The target is the transcriptional repressor NrdR.

Target sequence: MQCPRCKHKNSKVLESRTTQEDHAIRRRRECLSCHFRFSTYEQVEILDLSVIKRDGRREPYYFEKLYNGIVKAFEKRPDTEKDIRRFAESIERDIHKKAKGGEVKSSEIGAIVIKRLKRKDPVAYLRFASVYLQFQDIKDFEEAINVFPNYKIQNKKTINN

Starting nanobody, numbered sequentially along the chain: QLQLVETGGGLVKPGGSLRLSCVVSGFTSNNYILAWVRQAPGKELEWVSSITLSTGRIYYEDSVKGRFTISTDNAKNTLYLQMSSLKPEDTAVYYCAREKLRFFDANGNNFHWGQGTQVTVSS

Here is the predicted structure of the unmutated complex.
């Protein structure tokens, strides 16, 4: 770690503090050469994940896809944007834990999201489930929404269109 | 309506550089991903790099990381891929692509791509 003043490579840590989300550590450092004091920010590098689609295709994991789905589920709910982002980030951590060798199935991501929404906010869960009942990935979705059979009846009414 | 027009391909020696450009006509929105994908002869389509328009977050496939740079010029609706340290295994048709930011990837394909531009890396 180069000193920002003199470019000396060695510094000592004076203090460490975790961030609000426990994802990163802020460290106060002192250069061993010029004694300049500065802060560094150390965070876990989230490695790129590959998502394996139902048909076997691979694509990168996009946090923005997850976040957009969560935001839509919480539309008109009292949660703030900050609360929704924190929730989406906690789901991302669960996805990372589920991944094997940097890969995760899209069905596994869906299962994590549904489980977390059901526990967090049943209204947001219903909203999320109702938006996605029209998708042809019914097999993965039926496992997640079997608690609400009325949506299966409504889905049959819309399939003919 | 949506058109994706790639340019900048060609023949280059190993270790050389090329810059690919893609003009995305008729539409801009922060609800999309712009991407470069490629297909080598006899191989499956391979994702190379992408950028989310809402956040500017950038993604690279491992084999190109550190050699390729994706960027956009939003005023010109143009996506770029700067390729350096090119290798023979980079030989492929390169496609510019646009994908919707949808959580579920249903059977309705949200992925559109252009005609492609040939990149050949050979001695």
């Amino acid at each position: 770690m180069q000193c920002p003043r003199c470019k000396h490579k060695n510094s000592k840590v004076l203090e460490s503090r975790t961030t609000q989300e426990d994802h990163a550590i802020r460290r106060r450092r002192e250069c061993l050469s010029c004694h300049f004091r500065f802060s560094t920010y150390e965070q876990v590098e989230i490695l790129d994940l590959s998502v394996i689609k139902r048909d076997g295709r691979r694509e990168p994991y996009y946090f923005e896809k997850l976040y957009n789905g969560i935001v839509k589920a919480f539309e008109k709910r009292p949660d703030t944007e900050k609360d929704i982002r924190r929730f989406a980030e906690s789901i991302e951590r669960d996805i990372h834990k589920k991944a094997k060798g940097g890969e995760v199935k899209s069905s596994e991501i869906g299962a994590i999201v549904i489980k977390r929404l059901k526990r967090k906010d049943p209204v947001a869960y219903l909203r999320f489930a109702s938006v996605y009942l029209q998708f042809q990935d019914i097999k993965d979705f039926e496992e997640a929404i079997n608690v609400f059979p009325n949506y299966k009846i409504q889905n049959k009414k819309t399939i003919n269109n | 309506q949506l058109q994706l027009v790639e340019t900048g391909g060609g023949l280059v020696k190993p270790g050389g550089s090329l810059r690919l450009s893609c003009v995305v006509s008729g539409f801009t929105s922060n609800n999309y991903i712009l991407a470069w994908v490629r297909q080598a002869p006899g191989k499956e389509l391979e994702w190379v790099s992408s950028i989310t328009l809402s956040t500017g977050r950038i993604y690279y496939e491992d084999s190109v990381k550190g050699r390729f740079t994706i960027s956009t010029d939003n005023a010109k609706n143009t996506l770029y891929l700067q390729m350096s340290s090119l290798k023979p295994e980079d030989t492929a048709v390169y496609y510019c692509a646009r994908e919707k930011l949808r959580f579920f990837d249903a059977n309705g394909n949200n992925f559109h791509w252009g005609q492609g531009t040939q990149v050949t890396v050979s001695s």

All structures and binding effects below are predictions rather than measurements, and they may be mistaken.

## Candidate 1: T52V/N107P

T52V/N107P was computed to be strongly favorable against the starting design. In CDR2, V52 gave up threonine's hydrogen bond to target E64 but packed against both E64 and Y62. In CDR3, P107 rested on target Q134, where asparagine had found no steady partner.

Binder L101 and F103 gained contacts with target K65 and G69, respectively, and binder F104 now lay in a pocket formed by target V51, Y61, K65, L66 and I109. Proline may have helped shape the loop, but neither substitution was tested alone. This design became the template, the running best on which further substitutions were made.

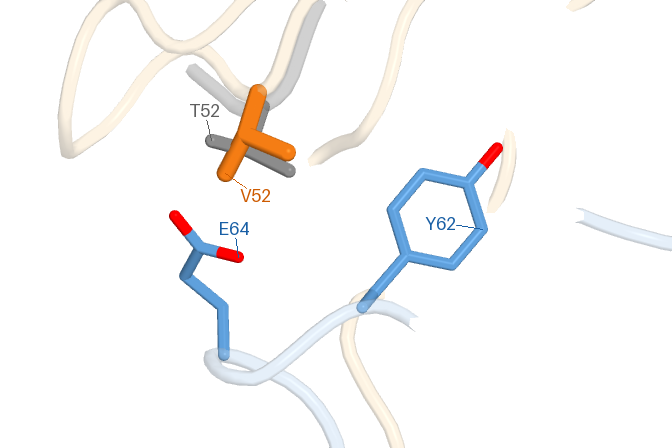
T52V beside target Y62 and E64, with the old side chain in gray, the new one in orange and target residues in blue. In every panel, a dashed line is a polar contact in that particular model; the discussion ignores those that don't recur across predictions.

## Candidate 2: F104I/D105R

The pair F104I/D105R was computed to be strongly unfavorable. No reliable binding arrangement emerged. In the template, F104 filled its pocket while D105 formed a salt bridge with target R54 and a hydrogen bond with target S106. Losing the ring and placing a positive charge near that arginine could both have contributed.

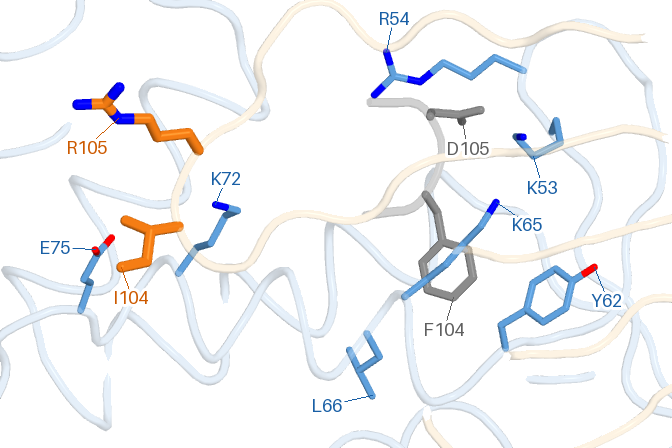
F104I/D105R laid onto the template's pose, near target K53, R54, Y62, K65 and L66.

## Candidate 3: F104L

On its own, F104L was computed to be unfavorable. Leucine kept target I109 and reached S106 and Y132, but lost V51, Y61, K65 and L66. Binder R57 also lost its salt bridge with target E64, and binder Y59 left target P60. Hydrophobic character alone was apparently not enough to replace the broad, flat ring.

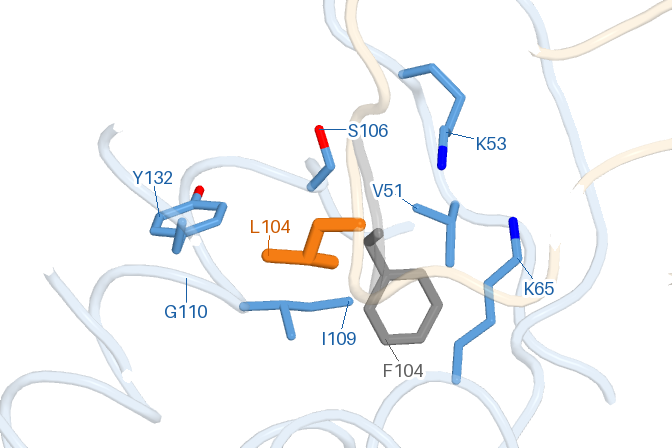
F104L among target V51, K65, S106, I109 and Y132.

## Candidate 4: F103V/D105Q

For F103V/D105Q, the computed effect was strongly unfavorable. Binder F103 had spanned a largely nonpolar helical surface made of target L66, G69, I109, G110, V113, F128 and Y132, of which the shorter valine reached only L66 and F128. Neutral Q105 lost aspartate's salt bridge and hydrogen bonds and only grazed target K53. The binder shifted, and its F104 lost target V51 and Y61. Either substitution could have driven the loss.

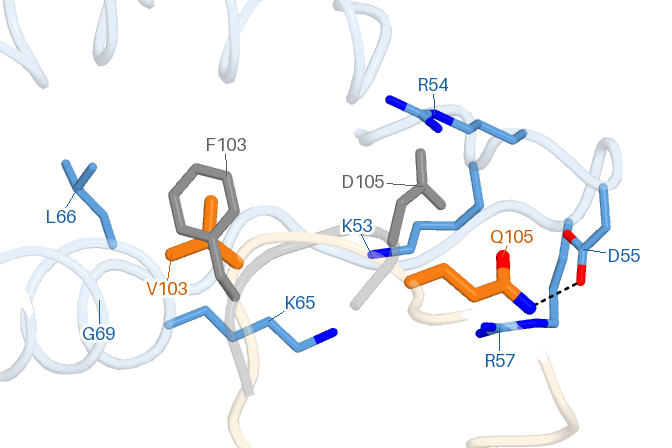
F103V/D105Q with target K53, R54, L66 and G69.

## Candidate 5: R57G/F104L

Combining R57G with F104L was computed to be highly unfavorable. Glycine removed the salt bridge from binder R57 to target E64, leucine again sat against target S106, I109 and Y132, and the binder changed position. Because F104L alone had cost less on the same template, R57G probably added to the penalty, perhaps by making CDR2 more flexible.

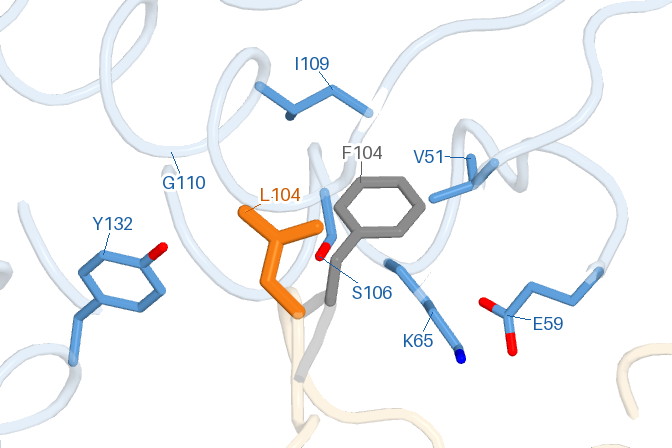
F104L with target V51, E59, S106, I109 and Y132.

## Candidate 6: V52K/F104V

V52K/F104V came out as strongly unfavorable in the computation, and the binder could not be placed with confidence. Lysine put a long, charged chain where V52 had fitted against target Y62 and E64, while valine was probably too short to fill the pocket of binder F104. Their separate effects remained unknown.

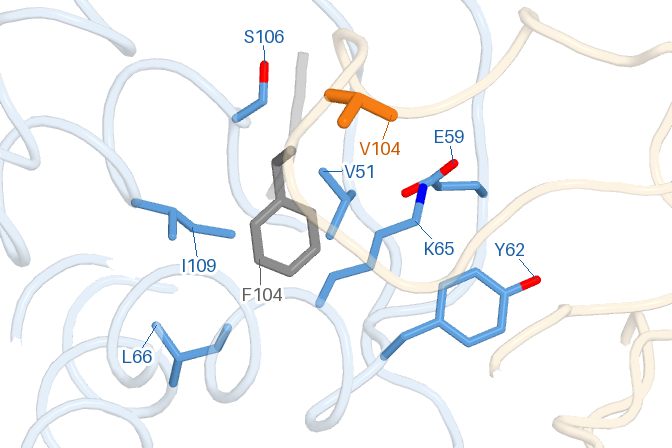
F104V laid onto the template's pose, among target V51, K65, L66 and I109.

## Candidate 7: Y59T/F104Q

The computed effect of Y59T/F104Q was unfavorable. Binder Y59 had lain against target P60 and Y62, whereas threonine only brushed Y62. Q104 retained much of the pocket packing and made backbone-mediated hydrogen bonds with target K53, Y62 and L66. The binder shifted and picked up other contacts, including its A106 on target Y132, but these gains apparently did not repay the loss of two aromatic rings.

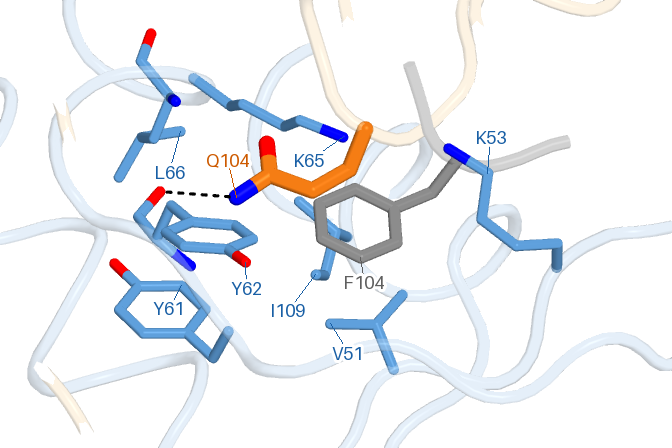
F104Q surrounded by target V51, K53, Y62, K65, L66 and I109.

## Candidate 8: V52D/F111L

V52D/F111L was computed to be very unfavorable, yielding no dependable model of the complex. Binder F111 had only skimmed target R57, whereas V52 had packed against target Y62 and E64. An aspartate beside that glutamate was therefore the likelier cause, through charge repulsion, although F111L was not ruled out.

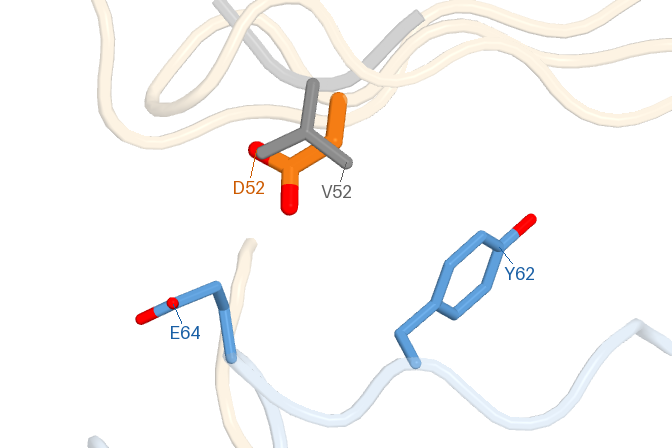
V52D next to target Y62 and E64.

## Candidate 9: A106F/F111E

A106F/F111E was computed to be favorable. Alanine had made no lasting contact, but F106 reached the hydrophobic side chains of target F128, V131 and Y132. E111 replaced a marginal contact with salt bridges to target K53 and R57, a basic pair well suited to an acid. Binder P107 also gained target V131. The benefit could not be assigned to either substitution, and both were carried into the template.

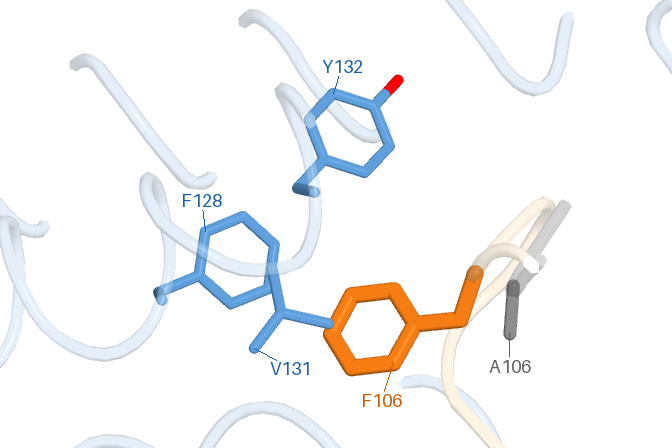
A106F with target F128, V131 and Y132.

## Candidate 10: L101I/F103Y

With L101I/F103Y, the computed result was strongly unfavorable. I101 kept target E64 but exchanged K65 for N68. Y103 left most of phenylalanine's surface and took over target V51, Y61 and K65 from binder F104, which moved to target G110 and V113. The two rings had roughly traded places. The added hydroxyl may have been poorly tolerated on the nonpolar surface, though L101I could also have redirected the loop.

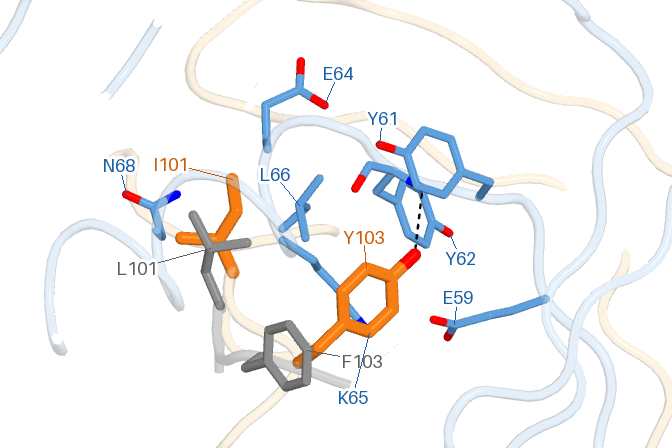
L101I/F103Y near target Y61, Y62, E64, K65, L66 and N68.

## Candidate 11: L101D/F104I

The substitutions L101D/F104I were computed to be unfavorable. D101 formed hydrogen bonds with target N68 in place of leucine's packing on E64 and K65, and I104 held no steady contact with the target. Binder F103 also lost target L66 and V113. The new polar contacts seemingly could not make up for the packing lost across CDR3.

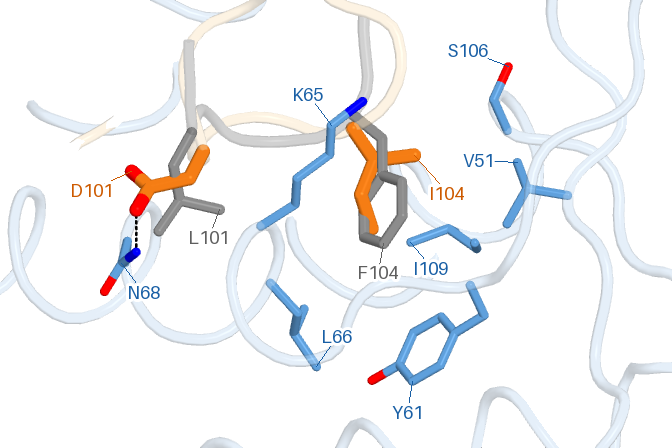
L101D/F104I with target V51, Y61, K65, L66, N68 and I109.

## Candidate 12: R57E/F106D

R57E/F106D was computed to be roughly neutral, and the template was kept. Binder E57 put a like charge beside target E64, where arginine had formed a salt bridge. D106 lost the ring's packing and only grazed target V131. Binder T55 and Y59 lost hydrogen bonds to target E64, while binder L101 gained target N68.

These contacts did not explain the unchanged outcome. It suggested that neither binder R57 nor F106 was essential, and that E111 may have mattered more in candidate 9.

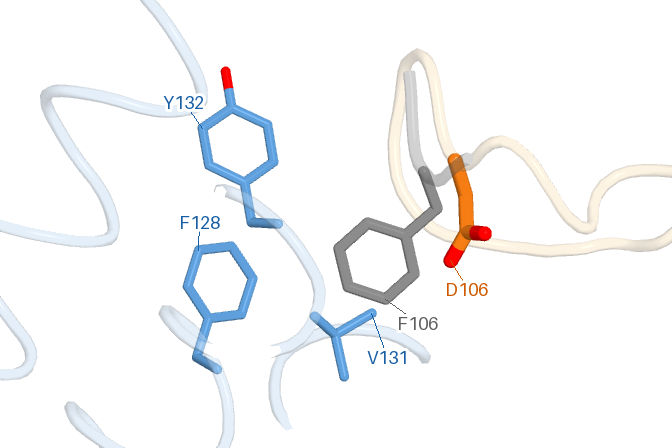
F106D beside target F128, V131 and Y132.

## Candidate 13: S50R/D105Q

Together, S50R and D105Q were computed to be strongly unfavorable, and no trustworthy placement was found. The small binder S50 had packed against and hydrogen-bonded to target Y62, probably leaving little room for arginine. Glutamine also removed the charge that had paired binder D105 with target R54.

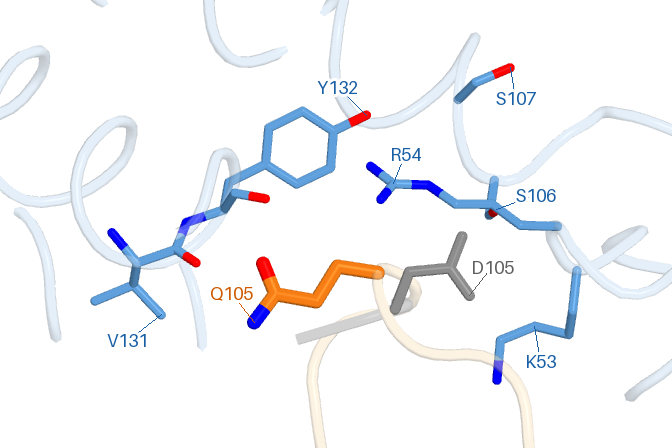
D105Q near target K53, R54, S106 and S107.

## Candidate 14: E111D

The single substitution E111D was computed to be unfavorable. Aspartate kept the salt bridges to target K53 and R57, while binder R57 lost its own to target E64. The shorter acid may have held its partners in a poorer geometry, but the contacts gave no clear explanation, since candidate 12 had lost the same bridge without an evident cost.

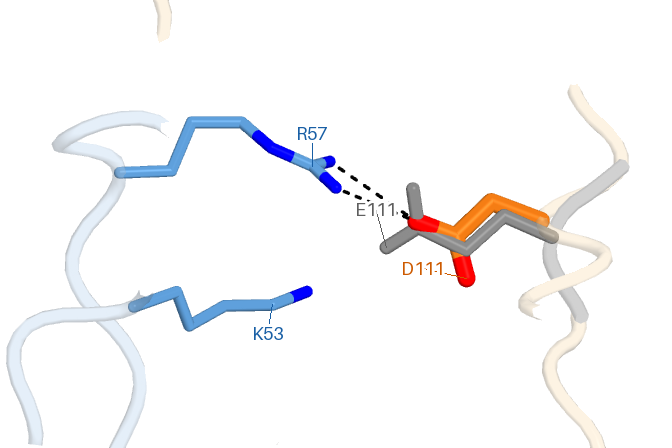
E111D with target K53 and R57.

## Candidate 15: S50V/D105L

For S50V/D105L, the prediction was highly unfavorable, with no reliable bound structure. Valine lacked the hydroxyl that binder S50 had offered target Y62, and leucine could not reproduce the polar bonds from binder D105 to target R54 and S106. At least one of these sites probably needed its polar partner.

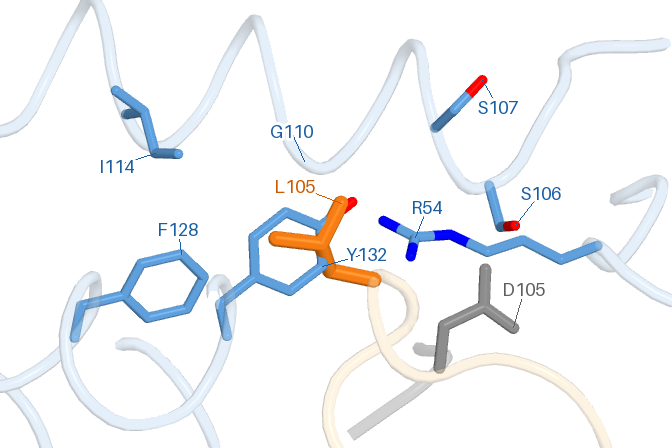
D105L laid onto the template's pose, near target R54, S106 and S107.

## Candidate 16: F104W

F104W was computed to be favorable. Tryptophan kept phenylalanine's contacts with target V51, Y61, K65, L66 and I109, extended to Y62 and S106, and formed a hydrogen bond with target E59. The larger ring probably filled the pocket more completely while offering its NH to the nearby acid. W104 joined the template.

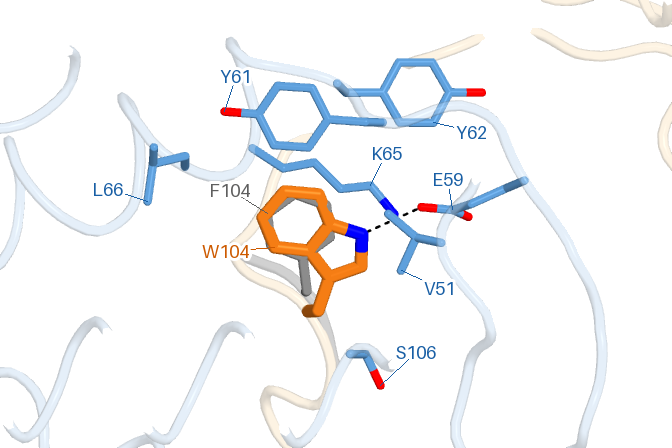
F104W among target V51, E59, Y61, Y62, K65, L66 and S106.

## Candidate 17: W104K/D105H

W104K/D105H had a strongly unfavorable computed effect. Lysine left the pocket and only skimmed target Y132, while histidine kept none of aspartate's contacts with target R54 and S106. Binder F106 also lost target F128 and V131, suggesting that removing two adjacent anchors had unsettled more of CDR3.

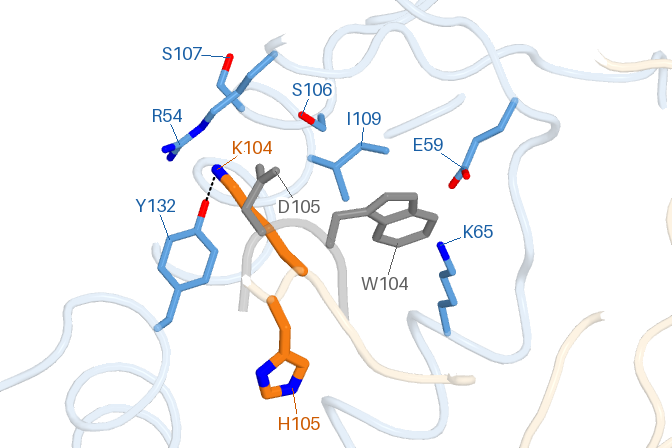
W104K/D105H with target R54, E59, K65, S106, I109 and Y132.

## The final design and the target's preferences

The best design was candidate 16, which carried T52V/F104W/A106F/N107P/F111E and was computed to be far more favorable than the start.

Final sequence: QLQLVETGGGLVKPGGSLRLSCVVSGFTSNNYILAWVRQAPGKELEWVSSIVLSTGRIYYEDSVKGRFTISTDNAKNTLYLQMSSLKPEDTAVYYCAREKLRFWDFPGNNEHWGQGTQVTVSS

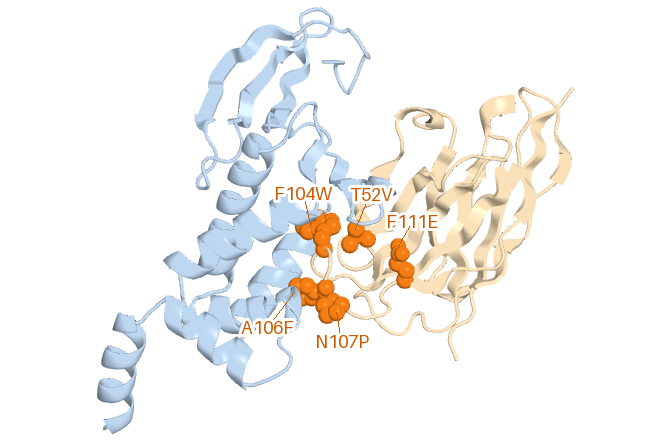
The whole final complex, with the target in pale blue, the binder in pale orange and the side chains that differ from the start as orange spheres.

The predictions favored a binder anchored by two neighboring CDR3 rings: phenylalanine at 103 on the nonpolar surface around target L66, V113 and F128, and tryptophan at 104 between target V51, Y61, K65 and I109. Position 104 had the clearest evidence, with single substitutions ranking tryptophan above phenylalanine and leucine below it. Acids suited the target's basic residues, with binder D105 facing R54 and binder E111, preferred over aspartate, facing K53 and R57. Binder F106 and P107 covered the area around target V131, though F106 appeared replaceable.

In CDR2, the favored arrangement surrounded target Y62 and E64 with a small polar S50, a compact V52, a hydrogen-bonding T55 and an aromatic Y59. Binder T55 was never varied, and support for positions 50, 52, 59, 103, 105, 106 and 107 came only from paired substitutions. Within those limits, the predictions argued against a nonaromatic residue at binder position 104, a smaller or hydroxylated one at 103, loss of the acid at 105, a charge at 52, and a bulky or nonpolar side chain at 50.